User: My target is bovine SH3 domain-binding glutamic acid-rich-like protein 2: MVIRVFLASSSGFVAIKKKQQDVVRFLEANKIEFEEVDITMSEEQRQWMYKNIPPEKKPAQGNPLPPQIFNDDQYCGDYDSFFESKESNTVFSFLGLKSQLASKAES

The starting design is an antibody Fv: VH: QVQLQQSGPRLVRPSQTLSLTCAISGDSISSSSNAWSWIRQSPSRGLEWLGRTSFSSPARNDYAVSVKSRITVNPDTSRNQFTLQLNSVTPEDTALYYCARLQRYGKSFNRSYFDYWGQGTLVTVSS VL: QSALTQPASVSGSPGQSITISCTGTSSDVEGFNSVNWYQQHPDKAPKVLLYEVSKRPSGVSSRFSGSKSGNTASLTISGLQAEDQADYHCSSRLILSYGVFGGGTKLTVL

In silico complex, binder last:
């Protein structure tokens, strides 16, 4: 099981680029194993992302914007929900991972 | 023992396609624990990763941003080899090209290193 | 203009210890947890010396050791020998890049 972050390598929007960097930097800093999936380079992966976001989590207008976060095939959320999970110290639960506090206490 | 043997032309004209082949012995190209990569080396840019192909779930190709528009890496499971195609070359693509095996030490290829390399092919792009 | 900076050259005498640095210069280089080091003799392909900062593959001498502090990784070669004269490359990753290399360091053994 590995975290998958769906990204766009050629986004024209600075805000999306910063959000993608924020997610990736967080995962790296916490030594969370993940894969990056570039939806600019693969229509198949872009359509998979769209299909696998629960309908109730999709925007009312337009397509879901990157970054989109999955644990293997299970949807975790978008940037806003990721940010909220950091603010409430629930980010590992949001990712479907064991608590970071429990891991650090053992070392 | 794993060996990577490279082949392909050493002189390519500008605007043409650079095409190289890497034949694998001692391992299977379809092994899910490895990925198969192309890397080039020049005095001005040093070592530069270009792209890879992998058969891990899911099977996929990944390419460096700098060459994404021009590169294709194709596996050939029947011949146990993979190829590099780099379109629309310029003299700046002149380099020593290597194929290499990417060995995972983690769950994803973000935790990996290149453990076996081909012998290198010096490709000159010139009129 | 690599996202990873290494000194262009270092030198040492047989028996000495030397250290080669690798510093991340891009905001996309974070954590430095997957730094690898490669040795390259003239006219030869690179060979991995260290992975994951400090781990040695089978067959690599314990004279080669690695560490990191902040955004700088270090390769240390103790008991310097003539055959250590080579180019040394660090590597790590960036967002959507699975192999970013430093500019390389030429080690001369005097």
């Amino acid at each position: 099981m590995v975290i998958r972050v769906f990204l766009a390598s050629s986004s024209g929007f600075v805000a999306i680029k910063k959000k993608q960097q924020d997610v990736v930097r967080f995962l790296e800093a916490n030594k969370i194993e993940f894969e990056e999936v570039d939806i600019t380079m693969s229509e198949e992966q872009r359509q998979w992302m769209y299909k696998n976001i629960p309908p109730e989590k999709k925007p009312a207008q337009g397509n879901p914007l990157p970054p989109q976060i999955f644990n293997d095939d299970q949807y975790c959320g978008d940037y806003d929900s990721f940010f909220e999970s950091k603010e409430s110290n629930t980010v590992f639960s949001f990712l479907g991972l064991k608590s970071q506090l429990a891991s650090k206490a053992e070392s | 023992q794993v060996q990577l043997q490279q082949s392909g032309p050493r002189l390519v004209r500008p605007s043409q396609t650079l095409s190289l082949t890497c034949a694998i012995s001692g391992d299977s190209i379809s092994s899910s624990s490895n990925a198969w990569s192309w890397i080039r080396q020049s005095p001005s840019r040093g070592l530069e990763w270009l792209g890879r192909t992998s058969f891990s779930s899911p099977a996929r190709n990944d390419y460096a941003v700098s060459v994404k528009s021009r590169i294709t890496v194709n596996p050939d499971t029947s011949r146990n080899q993979f190829t590099l195609q780099l379109n629309s070359v310029t003299p700046e693509d002149t380099a020593l090209y290597y194929c290499a095996r990417l060995q995972r030490y983690g769950k994803s290829f973000n935790r990996s290193y290149f453990d076996y390399w081909g012998q290198g092919t010096l490709v000159t792009v010139s009129s | 203009q690599s996202a990873l900076t290494q000194p262009a050259s270092v030198s040492g005498s047989p028996g000495q210890s030397i250290t080669i640095s690798c510093t991340g210069t891009s905001s996309d280089v974070e954590g430095f947890n997957s730094v690898n080091w490669y040795q390259q003799h003239p006219d030869k392909a690179p060979k991995v010396l260290l992975y994951e900062v400090s781990k040695r593959p089978s067959g690599v001498s314990s004279r080669f050791s690695g560490s990191k502090s902040g955004n700088t990784a270090s390769l240390t070669i103790s008991g310097l020998q003539a055959e250590d004269q080579a180019d040394y490359h660090c590597s790590s990753r960036l967002i959507l890049s699975y192999g970013v290399f430093g500019g390389g360091t030429k080690l001369t053994v005097l």

How does it sit?

Advisor: All structures and binding effects here are predicted by a model, not measured in a laboratory. H: and L: mark the binder's heavy and light chains, each numbered sequentially; target residues have no prefix.

CDR-H3 hydrogen-bonds to E33 and the F34 backbone. Further along that strand, H:R60 pairs with E35, and CDR-L3 meets E36. CDR-L1 and CDR-L3 also cover the helix bearing Q21, V24, R25 and E28, while framework H:K68 rests on M41.

User: What does L:S97G do?

Advisor: This CDR-L3 serine only grazes E36. The predicted effect is negative, and no reliable pose emerges. Glycine may loosen a loop whose neighboring residues make contacts.

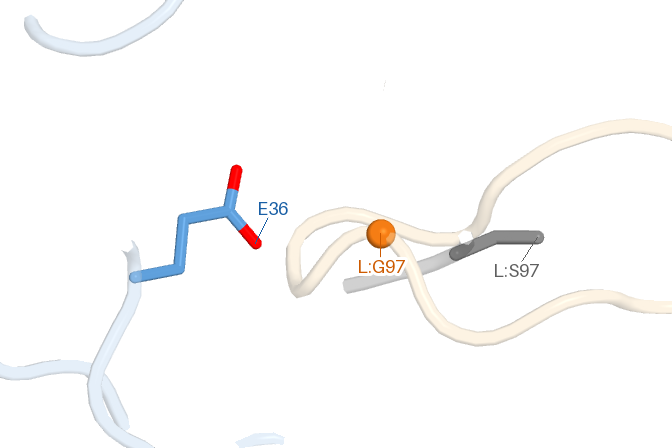
L:S97G beside target E36, with the old side chain gray, the new one orange and target residues blue. Dashes in these pictures mark polar contacts in a single prediction; some don't hold up in repeat predictions, and the text doesn't count them.

User: And H:G106Y in CDR-H3?

Advisor: The glycine makes marginal contact with E33. Tyrosine is computed to be unfavorable, leaving the placement uncertain. The loop may need glycine's small size or backbone freedom.

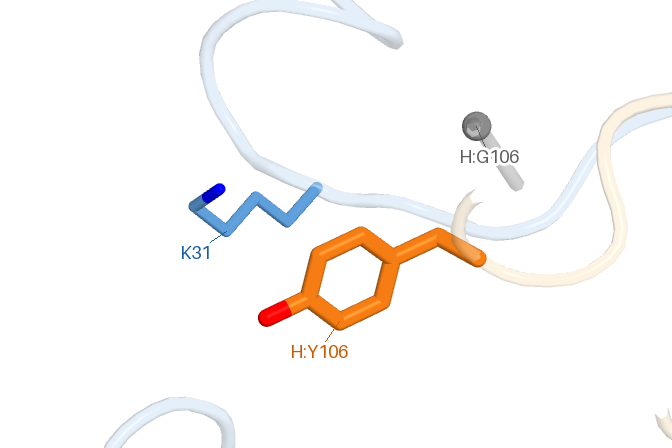
H:G106Y with target K31, the old binder overlaid on the new pose.

User: What about H:N110T?

Advisor: This CDR-H3 asparagine hydrogen-bonds to the F34 backbone. The variant is inferior by the score and lacks a trustworthy pose. Threonine branches close to the main chain, which might distort the loop.

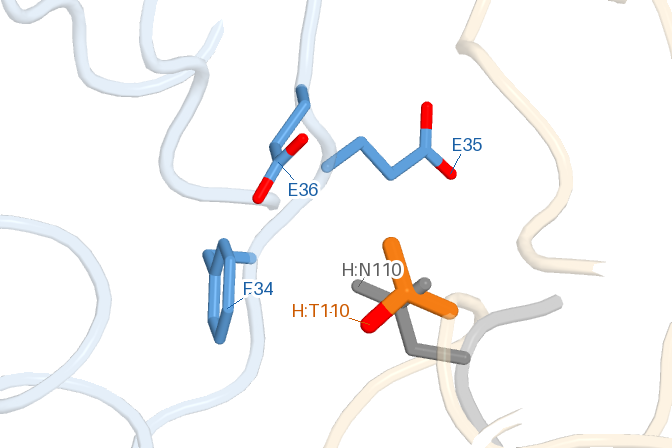
H:N110T with target F34, E35 and E36.

User: How does H:K107I fare?

Advisor: The lysine, also in CDR-H3, lies against E33 and bonds to it through its own backbone. Isoleucine is predicted to be harmful. Its contacts are unresolved, but losing a positive charge beside glutamate is a plausible cost.

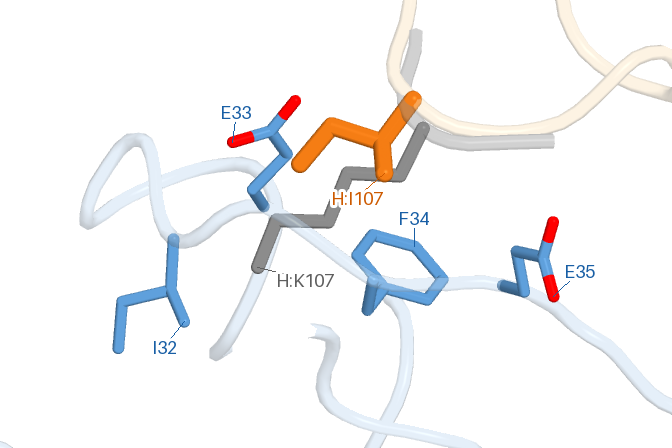
H:K107I with target I32 through E35, the old binder overlaid on the new pose.

User: What happens with L:S27Y/L:R93N?

Advisor: The backbone of L:S27 in CDR-L1 bonds to R25, and L:R93 in CDR-L3 forms salt bridges with E28 and E36. Together the substitutions have a negative predicted effect, so the starting sequence remains the working design. No dependable pose results. Removing the charge may hurt, though tyrosine's bulk could too.

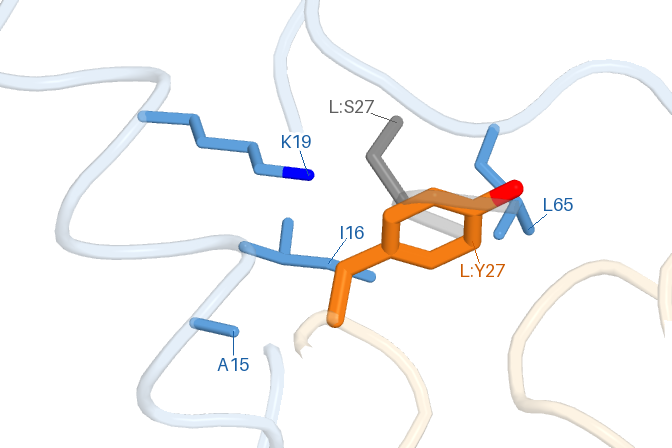
L:S27Y with target A15, I16, K19 and L65, the old binder overlaid on the new pose.

User: And H:A59P/L:E30G?

Advisor: H:A59 in CDR-H2 has no stable contact, while L:E30 in CDR-L1 leans on R25. The pair is computed to be favorable and becomes the working design. Neither new residue holds a contact, but the binder shifts: H:N110 bonds to E36, H:R111 meets E28, and the L:S26 backbone bonds to Q21. Proline may stiffen one loop, or glycine relax the other; their contributions cannot be separated.

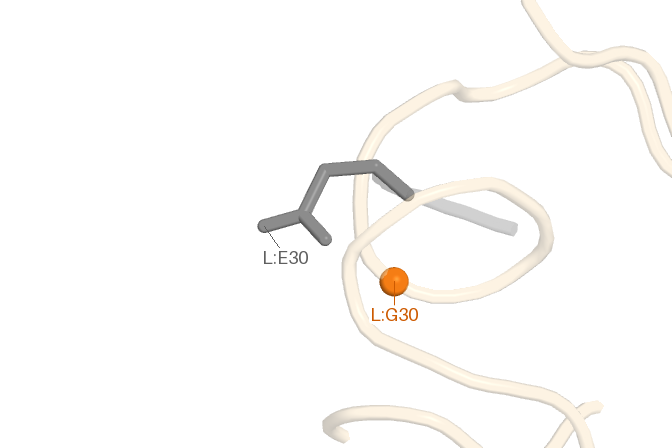
L:E30G, with the old binder overlaid on the new pose and no target residue near enough to draw.

User: What does H:S56K do from there?

Advisor: This CDR-H2 serine has no consistent target partner. Lysine is predicted to be very harmful, with no credible pose. The contacts do not explain why.

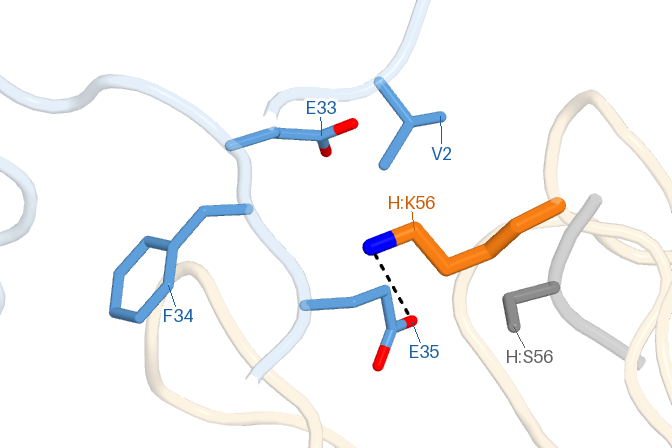
H:S56K with target V2, E33, F34 and E35.

User: How about L:R93K/L:I95Y?

Advisor: In CDR-L3, the arginine bridges E28 and E36, and the isoleucine nestles among target L7, Q20, Q21 and V24. This variant is far inferior to the working design by the score, and its placement is unclear. Tyrosine might overfill that partly hydrophobic patch, but the pair isolates neither substitution.

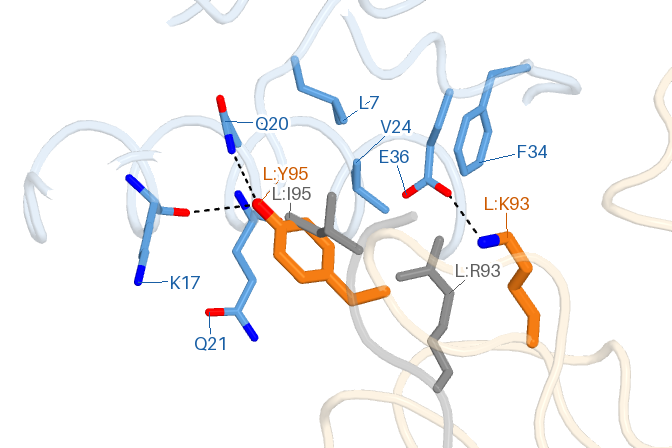
L:R93K/L:I95Y with target residues including L7, Q20, Q21, V24 and E36.

User: And H:P58N?

Advisor: This CDR-H2 proline brushes R4 and E35. The predicted effect is strongly negative. No reliable pose remains, perhaps because the ring helps hold the loop's shape.

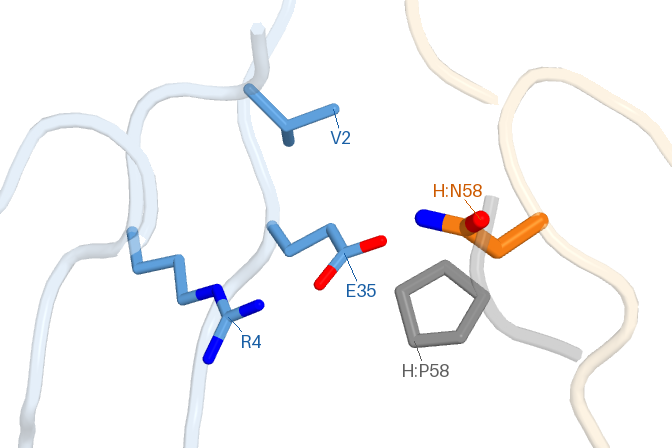
H:P58N with target V2, R4 and E35.

User: What about H:N110Y?

Advisor: The asparagine now hydrogen-bonds to E36. Tyrosine is predicted to be harmless but no better, and is not kept. It rests against E36, while H:P58 meets E35, L:S27 bonds to K17, and H:R60 loses its E35 salt bridge. These changes may cancel.

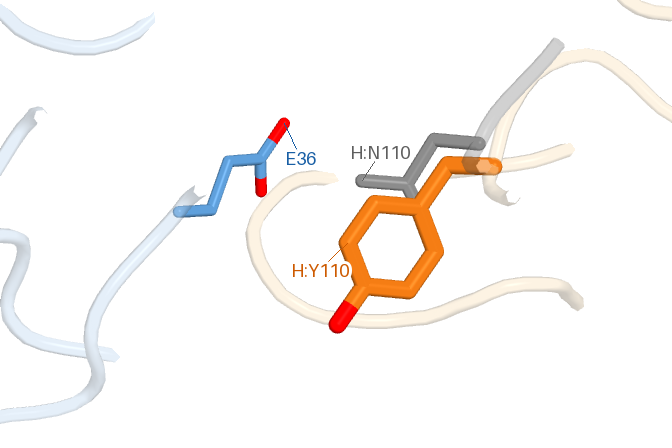
H:N110Y with target E36.

User: How does H:R60N fare?

Advisor: This CDR-H2 arginine forms a salt bridge with E35. The substitution is predicted to be helpful and joins the working design. Asparagine bonds to the E36 backbone, and the binder moves so that H:P58 meets E44 and Q45, bonding to Q45 through its backbone. Contacts of H:K107 with K31, H:N110 with E36 and H:R111 with E28 disappear. A short amide may suit the strand's backbone and let the loop approach the adjacent helix.

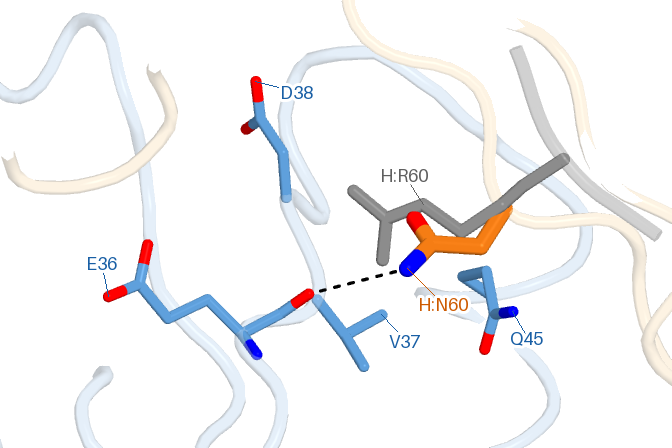
H:R60N with target E36, V37, D38 and Q45, the old binder overlaid on the new pose.

User: And H:R111N/L:S26Y?

Advisor: H:R111 in CDR-H3 now lies against E33 in a salt bridge, while L:S26 in CDR-L1 skims R25. The combination is computed to be highly unfavorable and gives no dependable pose. Lost charge pairing, added bulk or both could be responsible.

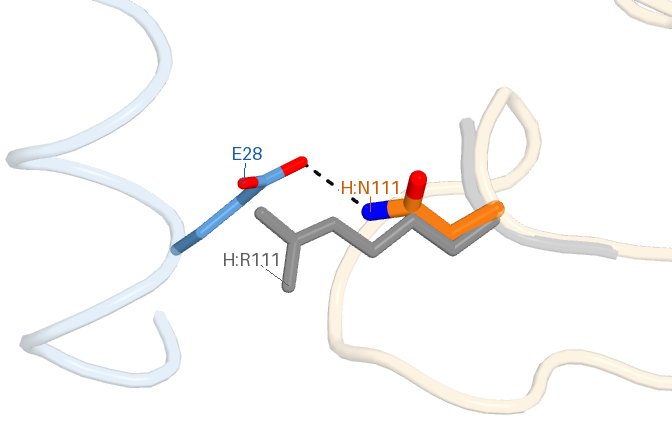
H:R111N with target E28, the old binder overlaid on the new pose.

User: What does L:Y98M do?

Advisor: This CDR-L3 tyrosine now touches E36 only lightly. By the score, methionine is far inferior. Its contacts are uncertain; the aromatic ring may support the binder's own loops.

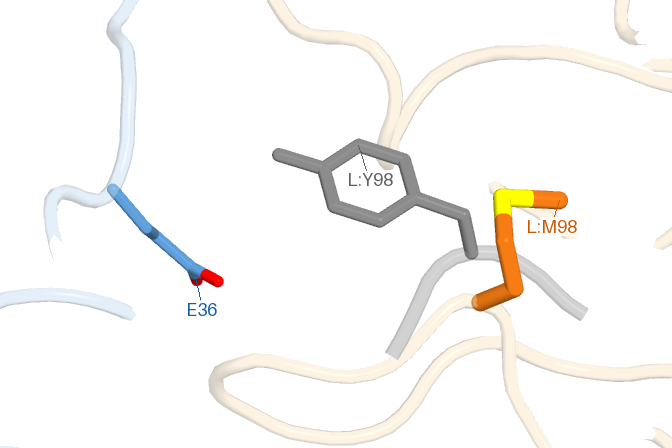
L:Y98M with target E36.

User: How about H:F109I?

Advisor: This CDR-H3 phenylalanine lies on E35 and bonds to it through its backbone. The predicted effect is roughly neutral, so phenylalanine stays. Isoleucine holds no contact, and the pose shifts: H:K107 gains K31 and I32, H:N110 bonds to E36, and H:P58 leaves E44 and Q45. One set of contacts seems to replace another.

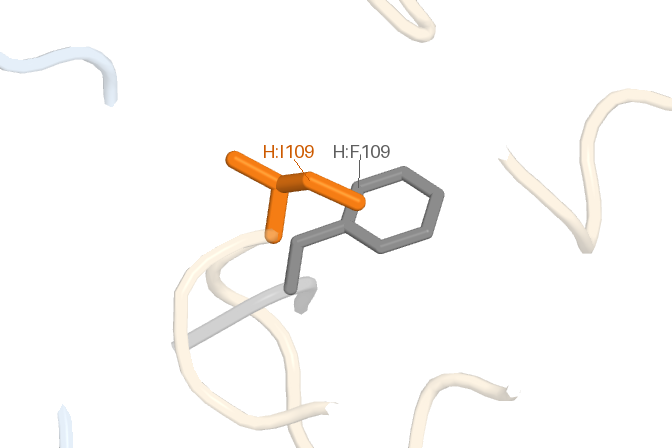
H:F109I, with the old binder overlaid on the new pose and no target residue near enough to draw.

User: And L:R93K alone?

Advisor: The arginine now pairs only with E36. Lysine is superior by the score and is carried forward. It keeps that salt bridge, while H:N110 bonds to E36 and L:S27 to Q21; H:P58 loses a contact with W48, and H:S108 a bond to E33. A slimmer cation may leave more room around E36. This casts suspicion on L:I95Y in the earlier pair, although the working design has changed since.

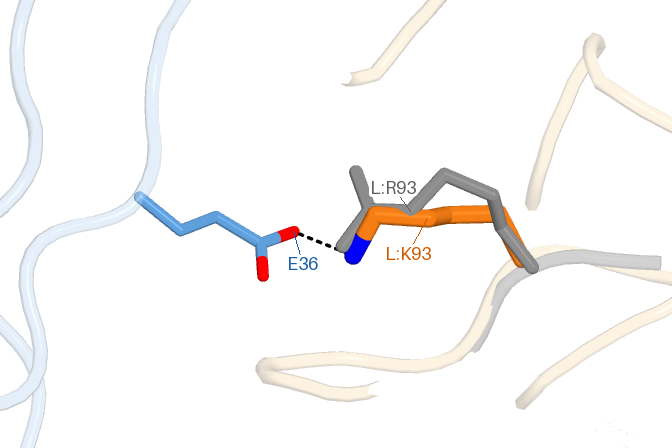
L:R93K with target E36.

User: What happens with L:S27L/L:N33Y?

Advisor: In CDR-L1, the serine bonds to Q21, and the asparagine to both the side chain and backbone of E28. The predicted effect is strongly negative, and the pair is dropped. No convincing pose emerges. Either larger residue might disrupt the close polar fit against the helix.

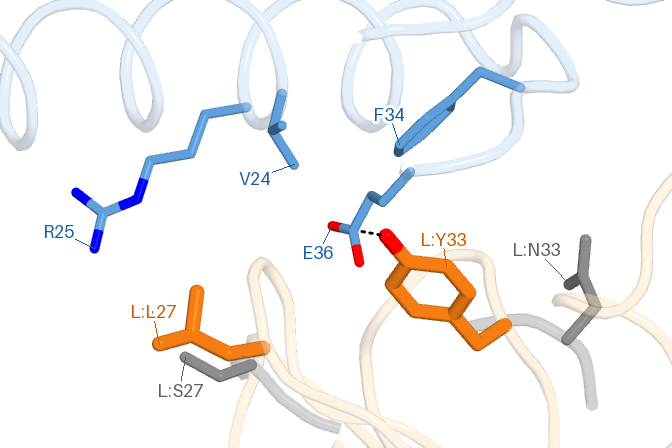
L:S27L/L:N33Y with target V24, R25, F34 and E36, the old binder overlaid on the new pose.

User: Which design comes out best?

Advisor: The one carrying H:A59P/H:R60N/L:E30G/L:R93K is far superior to the start by the score, with moderate confidence in its predicted interface. Its sequence is: VH: QVQLQQSGPRLVRPSQTLSLTCAISGDSISSSSNAWSWIRQSPSRGLEWLGRTSFSSPPNNDYAVSVKSRITVNPDTSRNQFTLQLNSVTPEDTALYYCARLQRYGKSFNRSYFDYWGQGTLVTVSS VL: QSALTQPASVSGSPGQSITISCTGTSSDVGGFNSVNWYQQHPDKAPKVLLYEVSKRPSGVSSRFSGSKSGNTASLTISGLQAEDQADYHCSSKLILSYGVFGGGTKLTVL

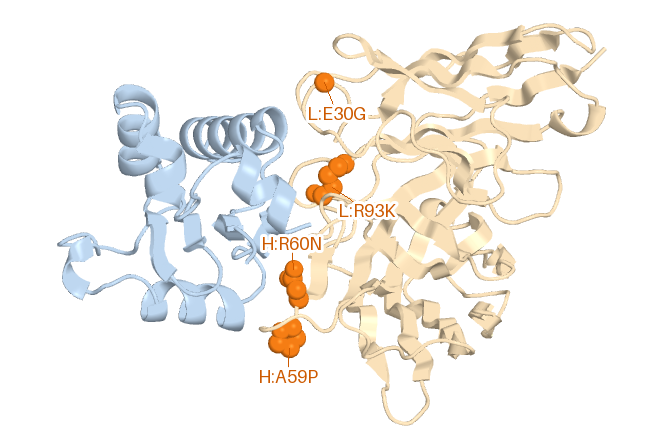
The final complex, with the target pale blue, the binder pale orange and side chains differing from the start as orange spheres.

User: So what does this target want from a binder?

Advisor: The predictions favor hydrogen bonds and well-placed positive charges along the acidic stretch from E33 to D38. The backbone of H:K107 through H:F109 engages E33 and E35, while H:R111 pairs with E33, L:K93 with E36 and H:K68 with D38. Charge is not preferred everywhere, since asparagine outranks arginine at H:60.

Aliphatic L:I95 covers Q21 and V24, and L:L96 covers target L7 and its surroundings. Small polar L:S27 and L:N33 bond to the helix at Q21 and E28.

The predictions also favor keeping H:S56, H:P58, H:G106, L:S97 and L:Y98, despite their sparse contacts. H:109 tolerates isoleucine and H:110 tyrosine. They argue against threonine at H:110 and isoleucine at H:107 and, less certainly because those substitutions come in pairs, against added bulk in CDR-L1 or at L:95.